Nanobody edits against a MoaD/ThiS family protein

The target was a MoaD/ThiS family protein from Sedimentibacter: MITIKLNLTLIYIVGKKVIELDVKCPVSLHELISKVGLTQSEIGMIIKNGRWAPMDCIVEENDVIQLFPHLEGG

The starting binder was this nanobody, numbered sequentially along its chain: DVQLVESGGGLVQAGGSLGLSCAASGTIYGIIEMGWYRQAPGKQREMVATSDMLGLDYYADSAKGRFTISRDNAKNTVYLQMNSLKPEDTAVYYCNYEVMLPGMRLEDYWGQGTQVTVSS

All structures and changes in binding described here were predicted by computer, and none was measured in the laboratory.

Trial 1. The edit L106V, in the binder's CDR3, was predicted to be harmless, with no clear gain either. Valine kept the position hydrophobic while shortening it by one carbon. Neither the starting design nor the variant could be placed on the target with confidence, so the tie said little about what this position preferred. The starting design remained the running best.

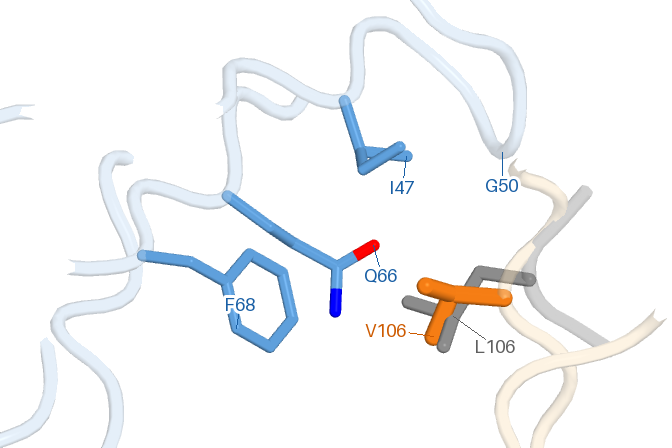
L106V beside target I47, G50, Q66 and F68, with the old side chain in gray, the new one in orange and target residues in blue. Throughout, dashed lines are the polar contacts of just the one model drawn; the description keeps to bonds found in a majority of the models.

Trial 2. With L106I at the same CDR3 position, predicted affinity was about the same. Isoleucine had the volume of leucine but branched closer to the backbone. The binding mode stayed uncertain, leaving no reliable contacts to compare, and the edit was not kept.

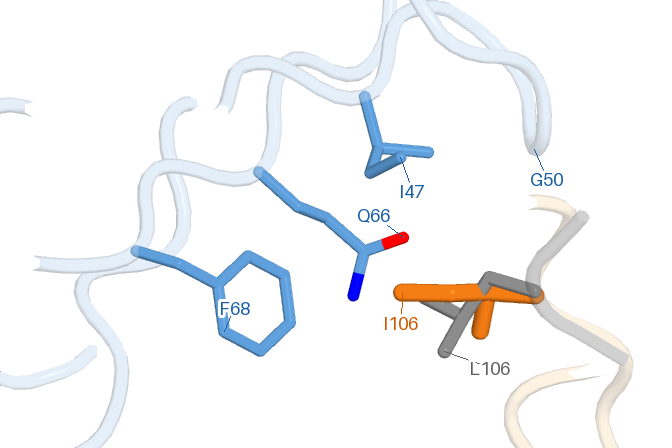
L106I near target I47, G50, Q66 and F68.

Trial 3. Predicted affinity was lower with Y58K, in CDR2. The edit exchanged a broad aromatic ring for a flexible, positively charged chain. Either the missing ring or the added charge could have mattered, but with both designs poorly placed, contacts could not explain the result. Y58 was retained.

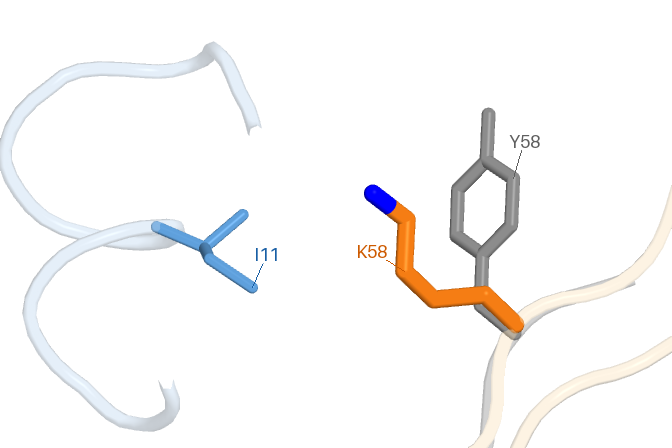
Y58K near target I11, with the old binder laid onto the new pose.

Trial 4. The CDR3 edit M104P was predicted to be helpful, and the variant became the running best. The nanobody now adopted a defined position on the target. P104 lay against target M45, I47 and W52, and its backbone formed a hydrogen bond with the backbone of W52. Proline restricts the shapes a loop can take, and its ring stacks well against aromatic side chains. It may therefore have both steadied CDR3 and supplied a compact surface for this hydrophobic patch.

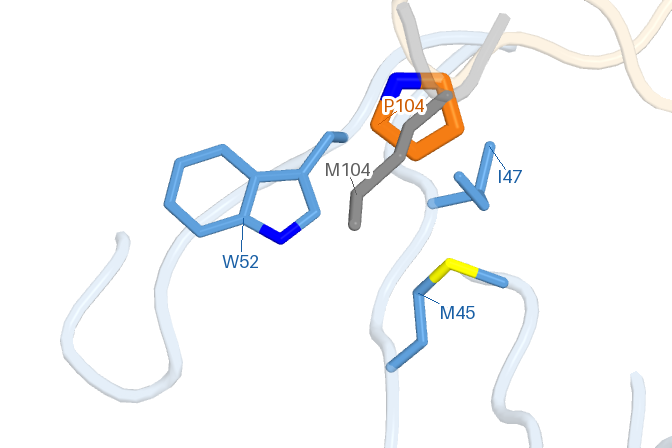
M104P with target M45, I47 and W52.

Trial 5. M53S, in CDR2, lowered predicted affinity and was discarded. M53 had rested against L8, in a loop of the target, whereas the serine variant had no dependable binding mode. A small hydroxyl side chain offered little to an exposed leucine, which suggested that this position needed some nonpolar bulk.

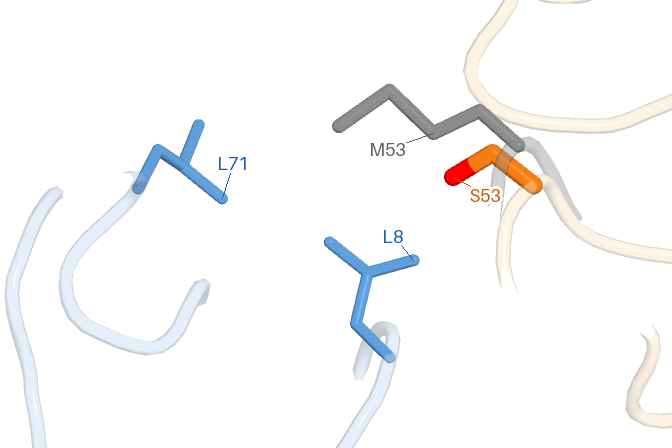
M53S near target L8 and L71.

Trial 6. The edit M53L left predicted affinity essentially unchanged. Leucine touched target L8 just as methionine had. Taken with the serine result, this implied that a hydrophobic side chain of reasonable size mattered more than methionine's sulfur or flexibility. The running best kept M53.

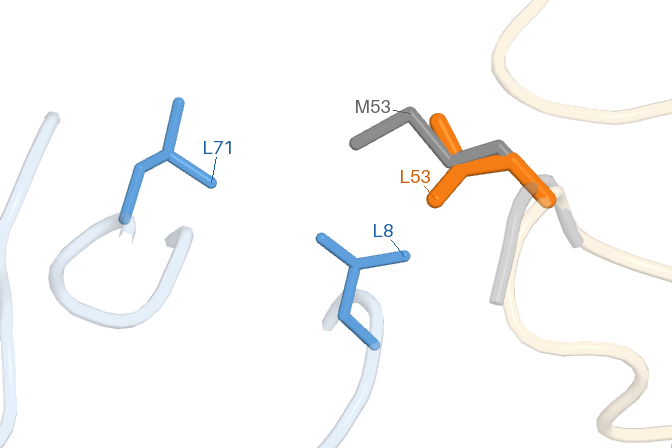
M53L near target L8 and L71.

Trial 7. E33D, in CDR1, was predicted to be harmful. E33 had formed a salt bridge with target K17, and after the edit the complex could no longer be modelled with confidence. Aspartate carried the same negative charge on a side chain one methylene shorter, so the likely problem was reach: the carboxylate had to sit close enough to meet the lysine. E33 stayed.

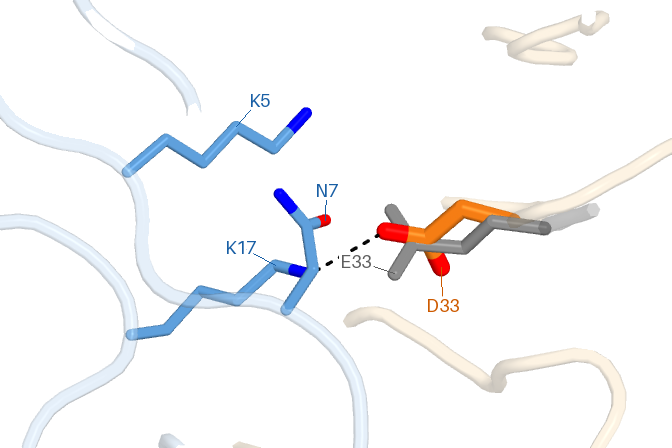
E33D near target K5, N7 and K17.

Trial 8. Two CDR2 edits, M53F and Y58W, were made together, and predicted affinity was higher. F53 preserved the contact with target L8. Y58 had lain against target I11 and K17, while W58 touched only K17. Nearby, the binder's unedited L56 gained contacts with target L8 and T9.

Phenylalanine met the apparent need for nonpolar bulk at position 53, and a tryptophan ring could offer a wide face to the long side chain of a lysine. The new L56 contacts hinted that CDR2 as a whole had settled more closely against the target. Neither edit was tested alone, so the credit could not be divided, and both entered the running best.

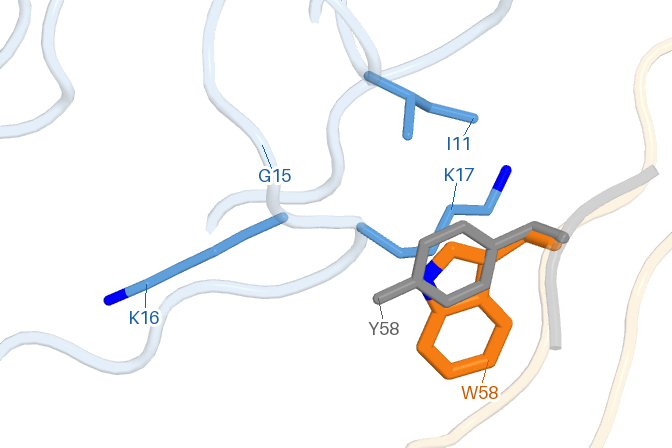
Y58W with target I11, G15, K16 and K17.

Trial 9. Predicted affinity was far lower with L106Q, in CDR3. In the running best, L106 nestled against I47, Q66 and F68 on the target's strands, and its backbone was hydrogen-bonded to that of target G50. With glutamine, the nanobody lost its well-defined placement. A polar amide probably made a poor partner for I47 and F68, since burying it would cost hydrogen bonds to water. The edit was dropped.

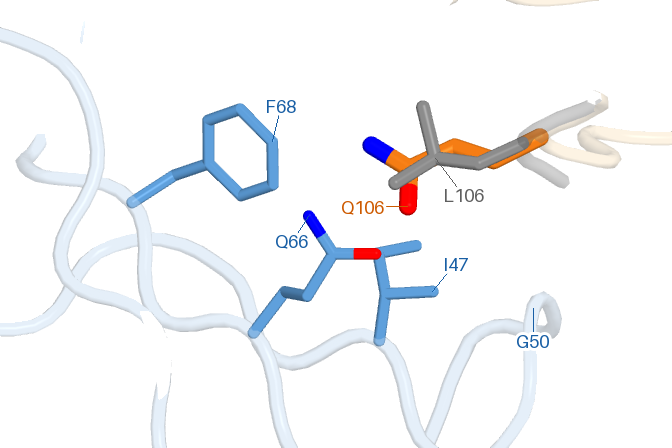
L106Q near target I47, G50, Q66 and F68, with the variant laid onto the earlier design's pose.

Trial 10. The combination of L54I in CDR2 and L106D in CDR3 was predicted to be very harmful. L54 had been one of the residues around target L8, and L106 had covered target I47, Q66 and F68. The variant gave no trustworthy arrangement of the two proteins. In light of the glutamine result, a carboxylate at the largely nonpolar site of L106 was the likelier cause, although the effect of L54I was not isolated. Both leucines were retained.

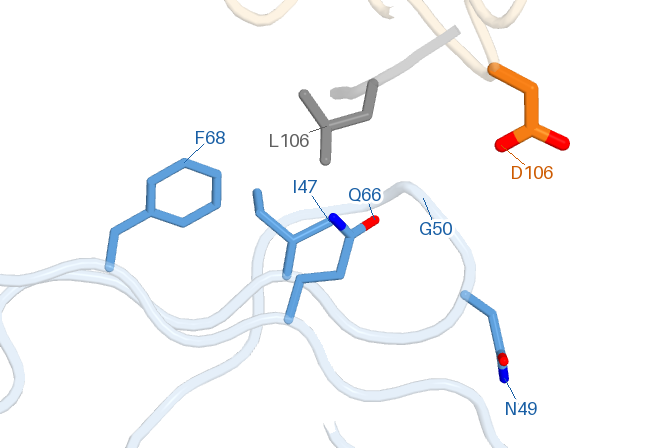
L106D near target I47, N49, G50, Q66 and F68, with the variant laid onto the earlier design's pose.

Trial 11. E98P, in CDR3, made predicted affinity much lower and was rejected. E98 had formed a salt bridge with target K5 and a hydrogen bond to target Q66, whereas P98 made no persistent contact with the target. Proline could replace neither interaction, and it may also have strained the backbone at the base of the loop. The residue that had helped at position 104 was thus no general remedy for CDR3.

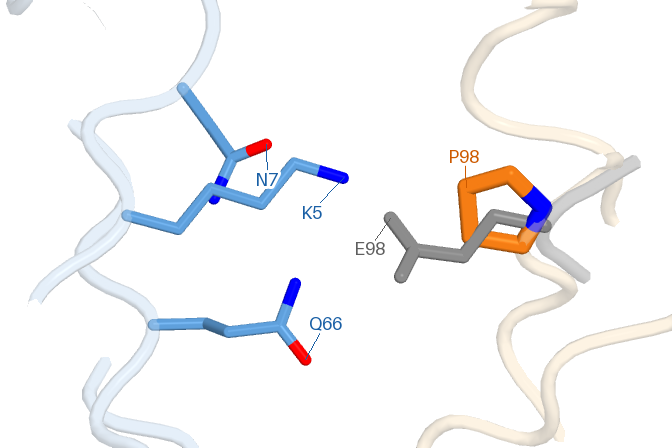
E98P near target K5, N7 and Q66.

Trial 12. The CDR3 edit P104G was predicted to be harmful. Glycine kept the backbone hydrogen bond with target W52 but gave up the contacts that the proline ring had made with M45 and W52. The binder's L106 gained a contact with target G50, which did not make up the difference. Because the hydrogen bond survived, the value of proline seemed to lie in its ring, through packing, rigidity or both. P104 stayed in the running best.

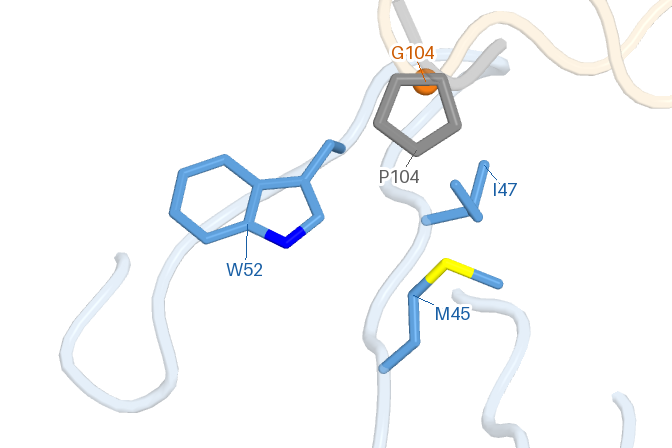
P104G with target M45, I47 and W52.

Trial 13. With L106K, predicted affinity was again far lower. The leucine's fit against target I47, Q66 and F68 gave way to an uncertain binding mode. Lysine had a sizeable hydrocarbon stem, but its charged tip was presumably ill suited to this patch, and target K5 nearby carried the same charge. The edit was not carried forward.

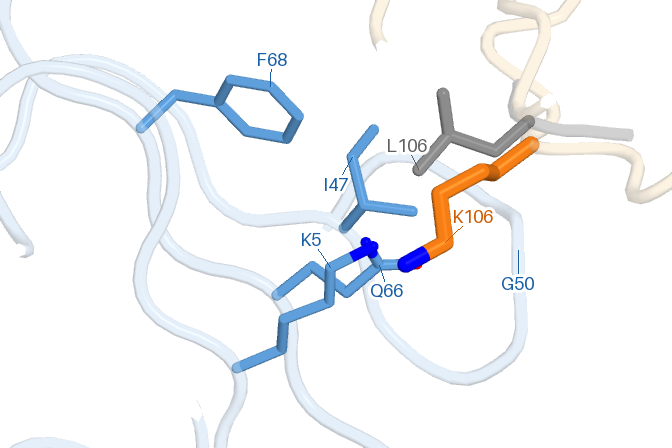
L106K near target K5, I47, G50, Q66 and F68, with the variant laid onto the earlier design's pose.

Trial 14. E98K, a charge reversal in CDR3, was predicted to be very harmful and was set aside. Where glutamate had paired with target K5 and accepted a hydrogen bond from Q66, the lysine variant could not be positioned reliably. A positive charge facing K5 would be expected to turn attraction into repulsion. Since proline and lysine both fared badly, loss of the carboxylate was the simplest shared explanation.

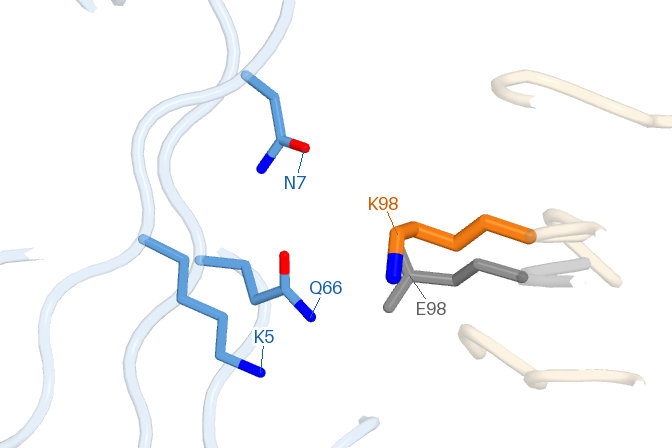
E98K near target K5, N7 and Q66.

Trial 15. Predicted affinity was higher with L56I, in CDR2, and this variant became the running best. Both leucine and isoleucine touched target L8 and the helical residues T9 and Y12, so the identity of the partners did not explain the gain. Moving the branch closer to the backbone may have improved the fit to this surface or steadied the local conformation.

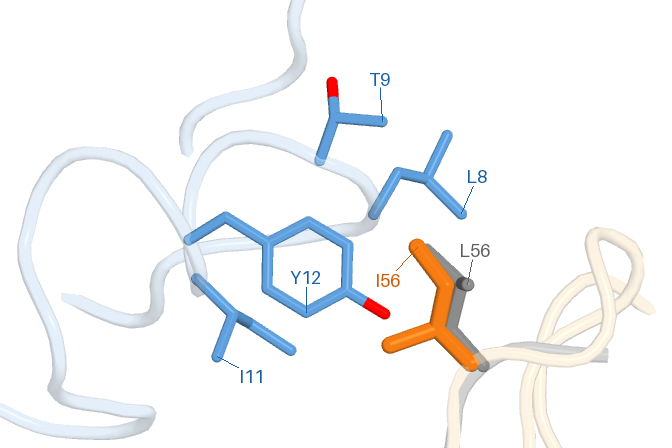
L56I with target L8, T9, I11 and Y12.

Trial 16. E98L and L106F, made together in CDR3, gave a much lower predicted affinity, and neither was kept. No convincing complex emerged to compare with the one in which E98 engaged target K5 and Q66 and L106 covered I47, Q66 and F68. Leucine at position 98 removed the carboxylate, which might alone have accounted for the loss. Phenylalanine may have been too large for the site of L106, but the paired edit could not show this.

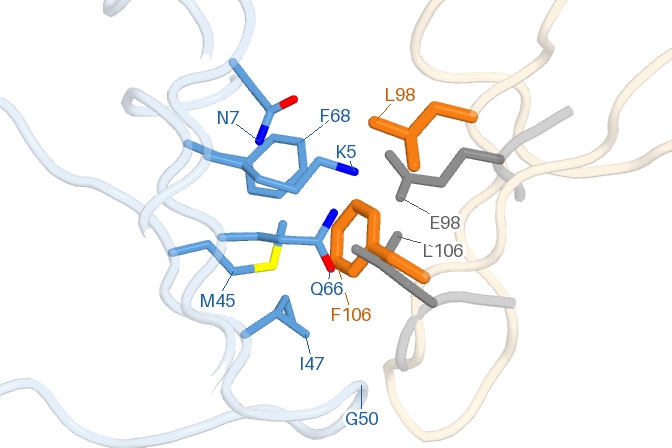
E98L and L106F near target K5, N7, M45, I47, G50, Q66 and F68.

Trial 17. E33Q, in CDR1, was predicted to be harmful. In the running best, E33 formed salt bridges with both K5 and K17 of the target, while Q33 managed only a hydrogen bond to K17. The binder also lost the contact between its T50 and target K17, and the hydrogen bond from its E98 to target Q66. Glutamine had the length without the charge, and aspartate had had the charge without the length, so the position appeared to need both. E33 was retained.

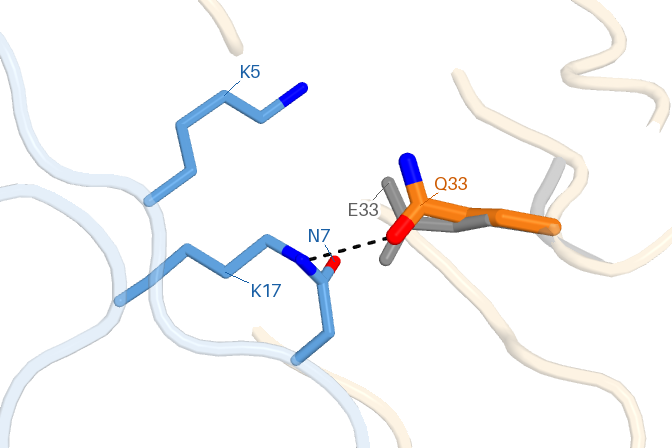
E33Q with target K5, N7 and K17.

The best design overall was that of trial 15, carrying M53F, L56I, Y58W and M104P. Its predicted affinity was far higher than that of the starting design, although its interface was modelled with only moderate confidence.

Its sequence was: DVQLVESGGGLVQAGGSLGLSCAASGTIYGIIEMGWYRQAPGKQREMVATSDFLGIDWYADSAKGRFTISRDNAKNTVYLQMNSLKPEDTAVYYCNYEVMLPGPRLEDYWGQGTQVTVSS

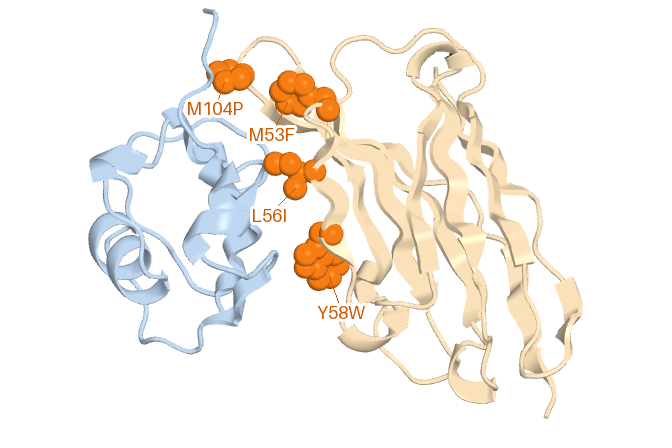
The whole final complex, with the target in pale blue, the binder in pale orange and the side chains that differ from the start as orange spheres.

The predictions favored a binder that covered two hydrophobic areas of the target and paired with two of its lysines. At the area formed by target M45, I47, W52 and F68, they favored proline at binder position 104 and leucine at 106, each also making a backbone hydrogen bond, to W52 and G50 respectively. Valine and isoleucine at 106 were tried only before a defined complex had appeared, so their suitability remained open. Binder I32, M100 and R105 added contacts in this region but were never varied.

Around target L8, T9 and Y12, the predictions favored nonpolar bulk at binder position 53 and isoleucine over leucine at 56, with D52 and L54 also bordering L8. Target K5 and K17 called for full-length, negatively charged glutamates at binder positions 33 and 98. K17 was further enclosed by framework M47, T50 and the aromatic ring at 58, where tryptophan was favored in combination with F53.

The changes to avoid, by these predictions, were shortening or neutralizing E33, removing the carboxylate of E98, placing a polar or charged side chain at 106, and introducing glycine at 104, serine at 53 or lysine at 58.